The target is FMN reductase (NADPH) from Bacteroidales.

Target sequence: MLRTIQHHRSVRNFQPGRAVEESLMTELLAAAARASTVGNMQLYSMIVTPAGSPEFAELGPCHFGQPAATGASALVTFCADVHRFSQWCRRRGAEPGYDNLQWFVNGTIDALLASQNFSLEAEANGLGICYLGTTTYTAADIVRILRLPKGVAPVTTVAVGYPAEPLPPLTDRLPLEAVVHRGTYRDYSPERIDEIWAAREASEETAQLLEENGLPNLARIFTERRYTKADALRFSRAYLDMLREQGLFEFDIAEAE

Starting minibinder sequence: MEYKTKKESLAEALEIFSKQFEKKIQKAKDAGDEEEVEDLEEKLEDFLRFKKLMQDGDAFTYD

All structures and binding outcomes here are computed predictions, not measurements.

## Step 1: Q20M+Y62F

With Q20M+Y62F, the binder is predicted to hold the target about as tightly as before. In helix 1, Met20 rests on target Pro61, which Gln20 only grazes. In the binder's tail, Phe62 keeps the tyrosine's backbone hydrogen bonds and its packing against target Tyr131 and Gly133, so the hydroxyl looks dispensable. The starting design remains the parent sequence.

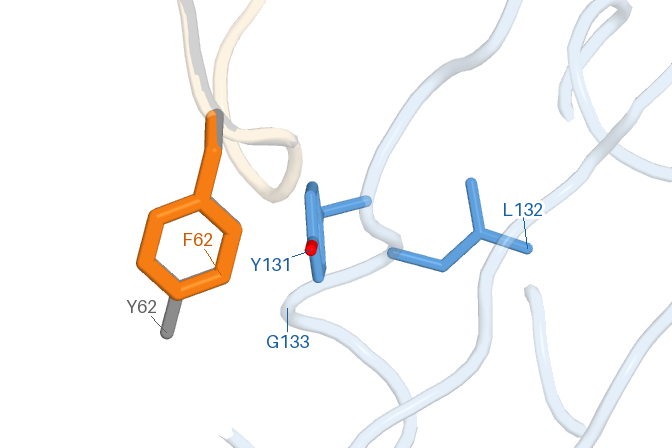
Y62F beside target Tyr131, Leu132 and Gly133, with the old side chain gray, the new one orange and target residues blue. In every panel, a dashed line is a polar contact in that particular model; the description keeps to bonds found in a majority of the models.

## Step 2: A13F+Q20E

In the A13F+Q20E variant, predicted binding is weaker than in the parent sequence, and the binder cannot be reliably placed. Ala13 in helix 1 lies against target Gly65, where a phenyl ring may not fit, though the new charge at binder position 20 could also matter. Neither mutation is kept.

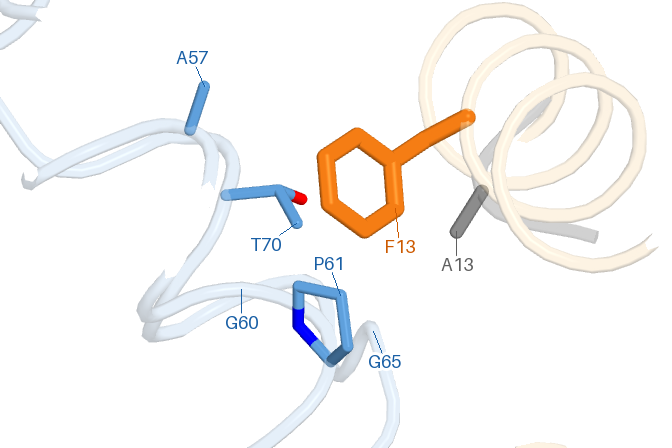
A13F with target Gly60, Pro61, Gly65 and Thr70.

## Step 3: D46Q+M54V

The takeaway for D46Q+M54V is that modelled binding deteriorates sharply, leaving no dependable pose. In the parent's helix 2, Asp46 forms a salt bridge with target Arg234, and Met54 lies against target Phe64 and Gln66. Glutamine lacks the charge and valine the reach, so either could be responsible. The parent stays.

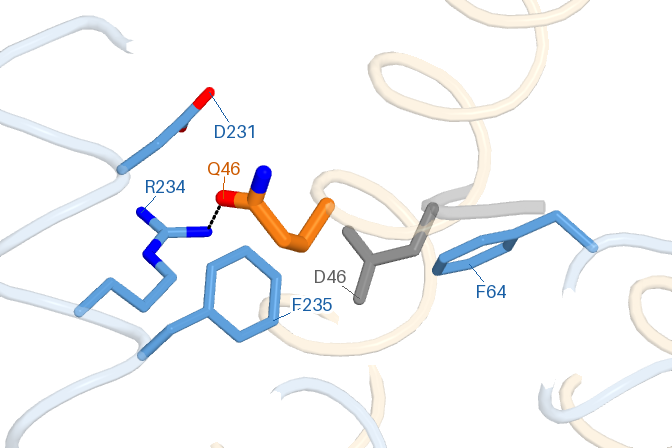
D46Q with target Phe64, Asp231, Arg234 and Phe235.

## Step 4: G57Q+A59P

Of the parent sequence and the G57Q+A59P variant, the better predicted binder is the variant. In the tail, Gly57 only brushes target Arg226, whereas Gln57 hydrogen bonds to target Asn213 and Arg226 and leans on Leu209. Binder Pro59 keeps alanine's contact with Arg226 and takes over the packing and backbone hydrogen bond to target Tyr227 from binder Phe60. Added polar contacts and a stiffer loop may both help. Both mutations carry forward.

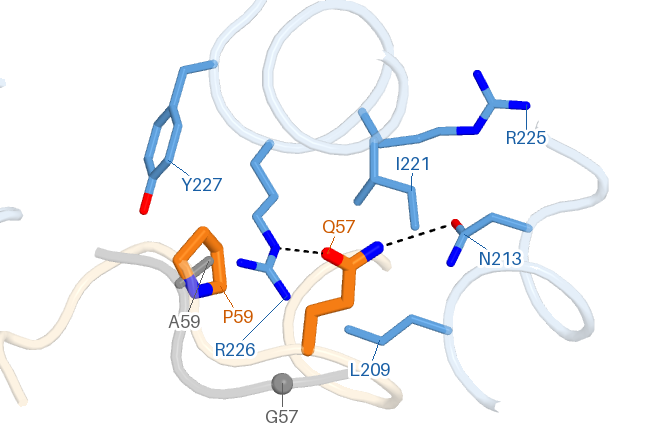
G57Q+A59P with target Leu209, Asn213, Arg226 and Tyr227.

## Step 5: K19A+Y62F

Following K19A+Y62F, the complex shows improved predicted binding. Binder position 19, in helix 1, makes no lasting target contact as lysine or alanine, and Phe62 again reproduces the tyrosine's interactions. The contacts do not explain the gain. This variant becomes the parent sequence.

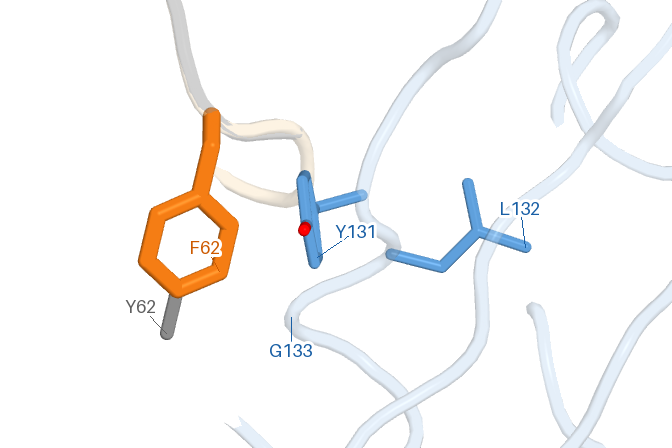
Y62F with target Tyr131, Leu132 and Gly133.

## Step 6: F50M+Q55H

What F50M+Q55H does is greatly reduce predicted binding, and no trustworthy pose emerges. In the parent's helix 2, Phe50 sits against target Phe64 and Phe235, an aromatic cluster that flexible methionine may fill poorly. Binder Gln55 has no stable target partner, but its replacement could still contribute. Both mutations are dropped.

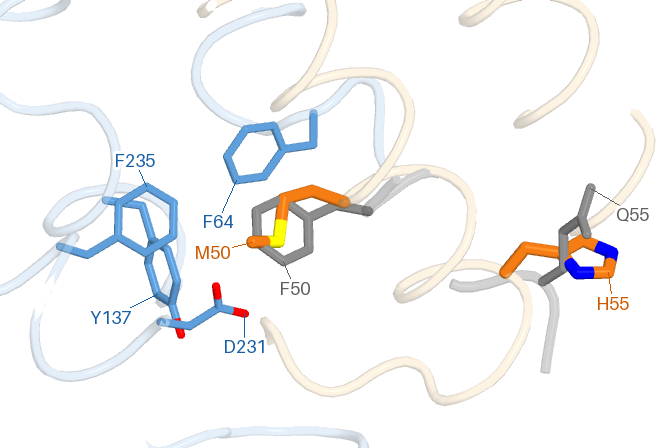
F50M+Q55H with target Phe64, Tyr137, Asp231 and Phe235.

## Step 7: M1N+F50N

With M1N+F50N, the binder is expected to bind far less tightly, and its placement is uncertain. The parent's Met1 touches target Gln15 and Pro16. Losing that may matter, but a small polar asparagine at binder position 50, facing the target's aromatic rings, seems the likelier problem. The parent stands.

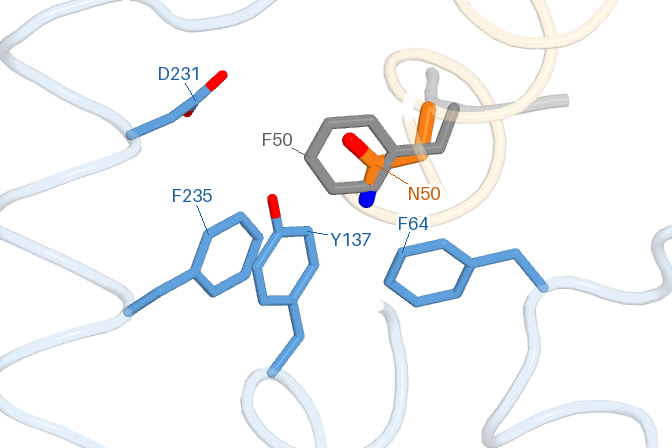
F50N with target Phe64, Tyr137, Asp231 and Phe235.

## Step 8: Q20M+K51S

In the Q20M+K51S variant, computed binding is far stronger than in the parent sequence. Binder Met20 merely skims target Ala57 and Pro61, much as Gln20 skims Pro61, and position 51 in helix 2 has no persistent target contact before or after. The contacts leave the gain unexplained. Q20M also appears in the neutral step 1, which hints at a role for K51S, but neither is tested alone. Both join the parent sequence.

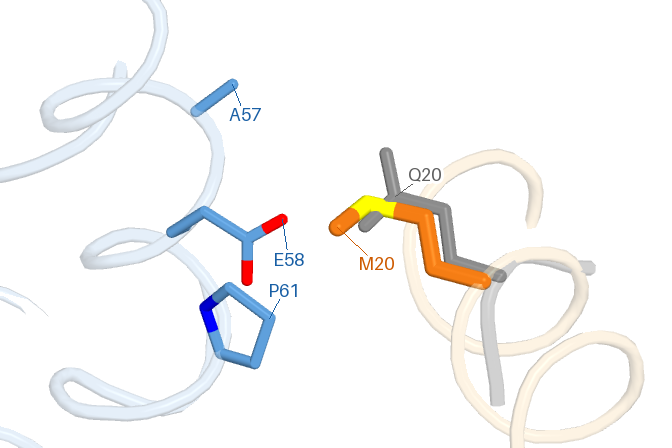
Q20M with target Ala57, Glu58 and Pro61.

## Step 9: F47W+M54S

For F47W+M54S, the takeaway is that predicted binding deteriorates badly. In helix 2, Trp47 retains the phenylalanine's contact with target Phe64 and also reaches Pro61. Binder Ser54, however, loses methionine's hold on Phe64 and scarcely meets target Gln66. Lost hydrophobic packing is a plausible cause, as is crowding by the larger ring. Neither mutation is retained.

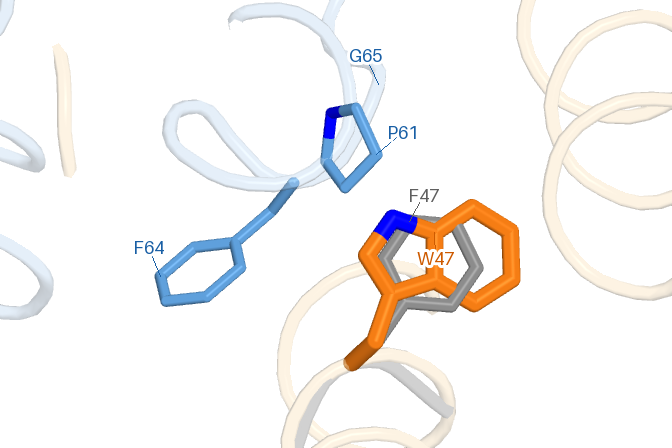
F47W with target Pro61, Phe64 and Gly65.

## Step 10: M20H+D46M

Between the parent sequence and the M20H+D46M variant, the prediction strongly favors the parent, which stays. Binder position 20 remains peripheral as histidine. Met46 trades the salt bridge to target Arg234 for packing against target Phe235, and binder Glu42 loses its own bridge to Arg234. Together with step 3, this suggests that position 46 needs its negative charge.

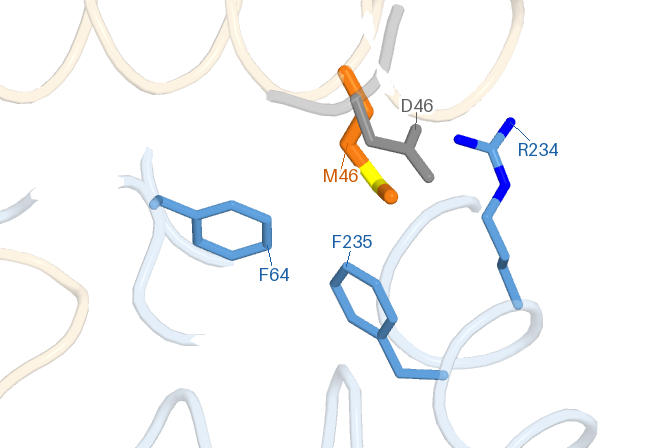
D46M with target Phe64, Arg234 and Phe235.

## Step 11: K7E+Q55H

Following K7E+Q55H, the modelled complex shows severely impaired binding. Neither helical position engages the target consistently, before or after. Elsewhere, binder Asp58 and Thr61 stop packing against target Arg12, while binder Ser51 gains a hydrogen bond to the backbone of target Phe64. These shifts do not clearly account for so large a loss. The pair is discarded.

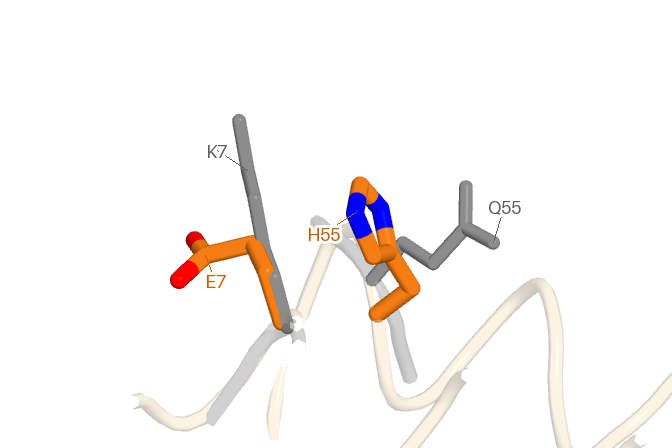
K7E+Q55H, with no target residue near enough to draw.

## Step 12: R49E+L53S

The effect of R49E+L53S is to cut predicted binding steeply, with no reliable placement. In the parent's helix 2, Arg49 pairs with target Asp231, despite lying near target Arg234, and Leu53 rests on target Arg225. Glutamate may repel Asp231, and serine offers little packing surface. The parent is unchanged.

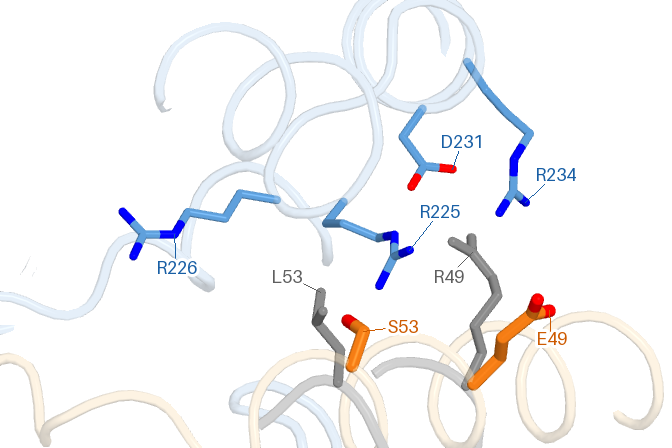
R49E+L53S laid onto the parent's pose, with target Arg225, Arg226, Asp231 and Arg234.

## Step 13: L53W+F62Y

With L53W+F62Y, the binder is predicted to grip the target much less tightly. Restoring binder Tyr62 changes no contacts there. Trp53 keeps leucine's packing against target Arg225, hydrogen bonds to its backbone and extends to target Arg226. Meanwhile, binder Gln57 and Pro59 stop packing against Arg226, and Asp58 loses its salt bridge to target Arg12. The bulky indole may displace the tail. Both mutations are set aside.

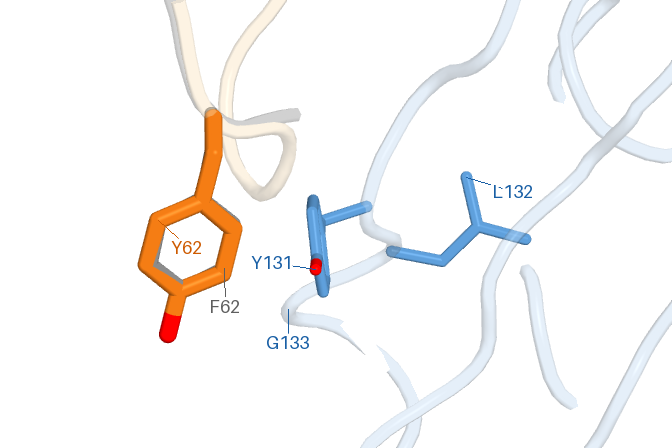
F62Y with target Tyr131, Leu132 and Gly133.

## Step 14: L10F+F21Y

In the L10F+F21Y variant, modelled binding is weaker than in the parent sequence. In helix 1, Phe10 adds target Gln66 to leucine's contact with Pro67, and Tyr21 stays on target Pro61. Farther away, binder Leu53 leaves target Arg225, and binder Pro59 loses its hydrogen bond to target Tyr227. Extra bulk may shift how the binder sits. The parent is kept.

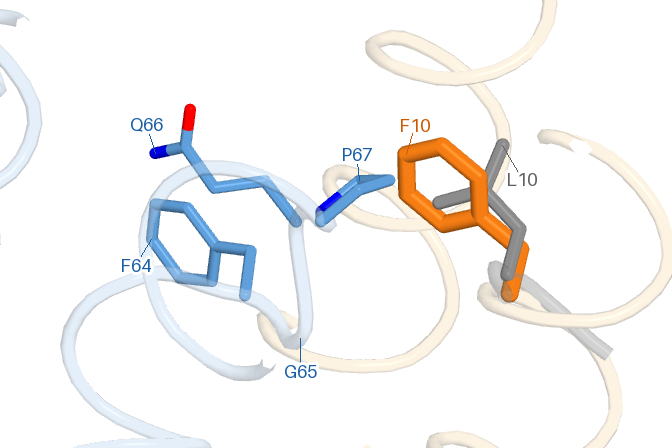
L10F with target Phe64, Gly65, Gln66 and Pro67.

## Step 15: F21R+F50P

The takeaway for F21R+F50P is that computed binding deteriorates greatly, without a credible pose. The binder gives up the rings that meet target Pro61 (from Phe21) and target Phe64, Tyr137 and Phe235 (from Phe50). Proline probably also distorts helix 2. Neither mutation carries forward.

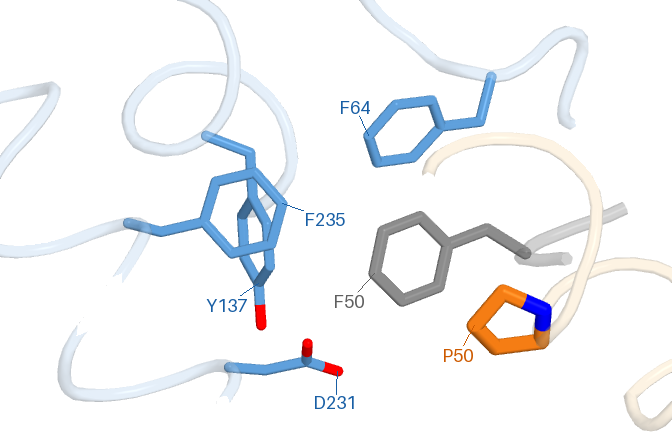
F50P laid onto the parent's pose, with target Phe64, Tyr137, Asp231 and Phe235.

## Step 16: Y3W+A13I

Of the parent sequence and the Y3W+A13I variant, the better predicted binder by far is the parent, which is retained. Near the binder's N-terminus, Tyr3 lies against target Gln15, Pro16 and Ala164, whereas Trp3 finds no lasting partner. Binder Ile13 keeps target Gly65 and adds Thr70, but binder Ser9 comes off target Pro67. As in step 2, a larger residue 13 may wedge helix 1 away.

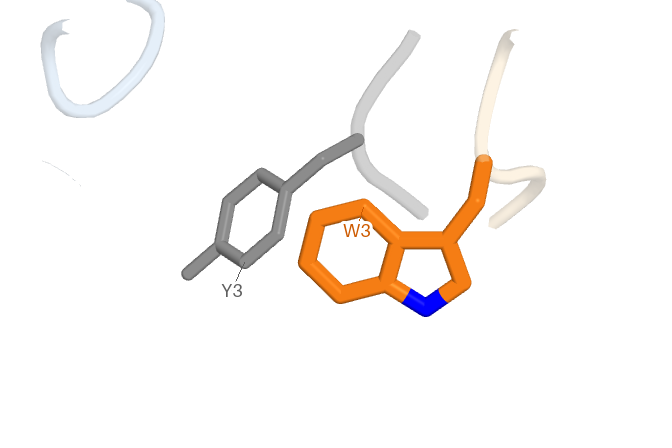
Y3W with the old binder laid onto the new pose and no target residue near enough to draw.

## Step 17: F17V+F60I

Following F17V+F60I, the complex shows heavily impaired predicted binding. Phe17 in helix 1 spans target Gly60, Pro61, Gly65 and Thr70, while valine reaches only Pro61. In the tail, Ile60 preserves the backbone hydrogen bond to target Gly133 and the packing against Thr134 and Tyr137, but loses Phe64. Both smaller side chains probably cover too little surface. The parent stays.

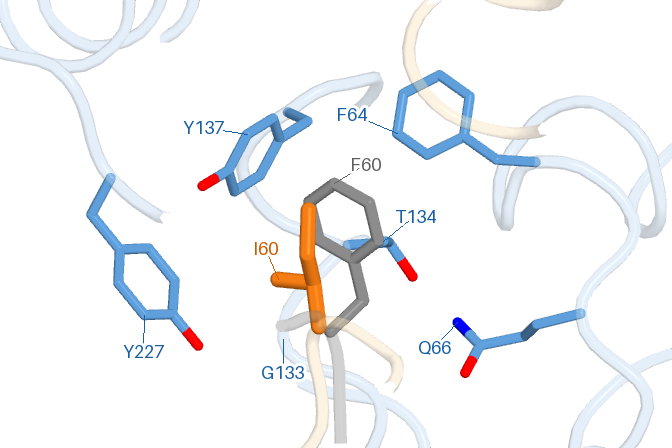
F60I with target Phe64, Gly133, Thr134 and Tyr137.

## Final design

The best design is the step 8 variant, which carries K19A+Q20M+K51S+G57Q+A59P+Y62F and is predicted to bind far better than the start.

Final sequence: MEYKTKKESLAEALEIFSAMFEKKIQKAKDAGDEEEVEDLEEKLEDFLRFSKLMQDQDPFTFD

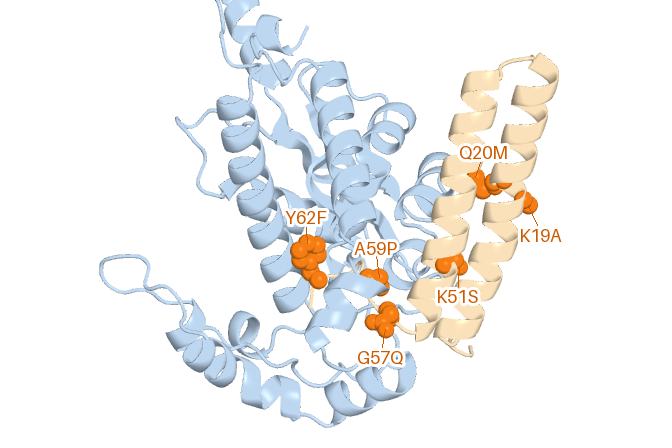
The final complex, with the target pale blue, the binder pale orange and side chains that differ from the start as orange spheres.

Because every step pairs mutations, preferences at single positions are inferences. The predictions favor a hydrophobic binder face around target Pro61 and Phe64, with phenylalanine at 17, 21, 47, 50 and 60 and methionine at 54. Beside it, they favor complementary charges: binder Asp46 opposite target Arg234, and binder Arg49 opposite target Asp231.

In the binder's tail, they favor a hydrogen-bonding glutamine at 57, proline at 59 and an aromatic ring at 62, whose backbone bonds to target Ser10, Arg12 and Tyr131. Binder Ala19, Met20 and Ser51 accompany gains that the contacts do not explain.

The predictions disfavor shrinking the hydrophobic anchors, removing or reversing the paired charges, and enlarging binder positions 3, 10, 13, 47 or 53. A larger side chain often adds a local contact while others disappear elsewhere, so the favored designs keep both helices and the tail seated together.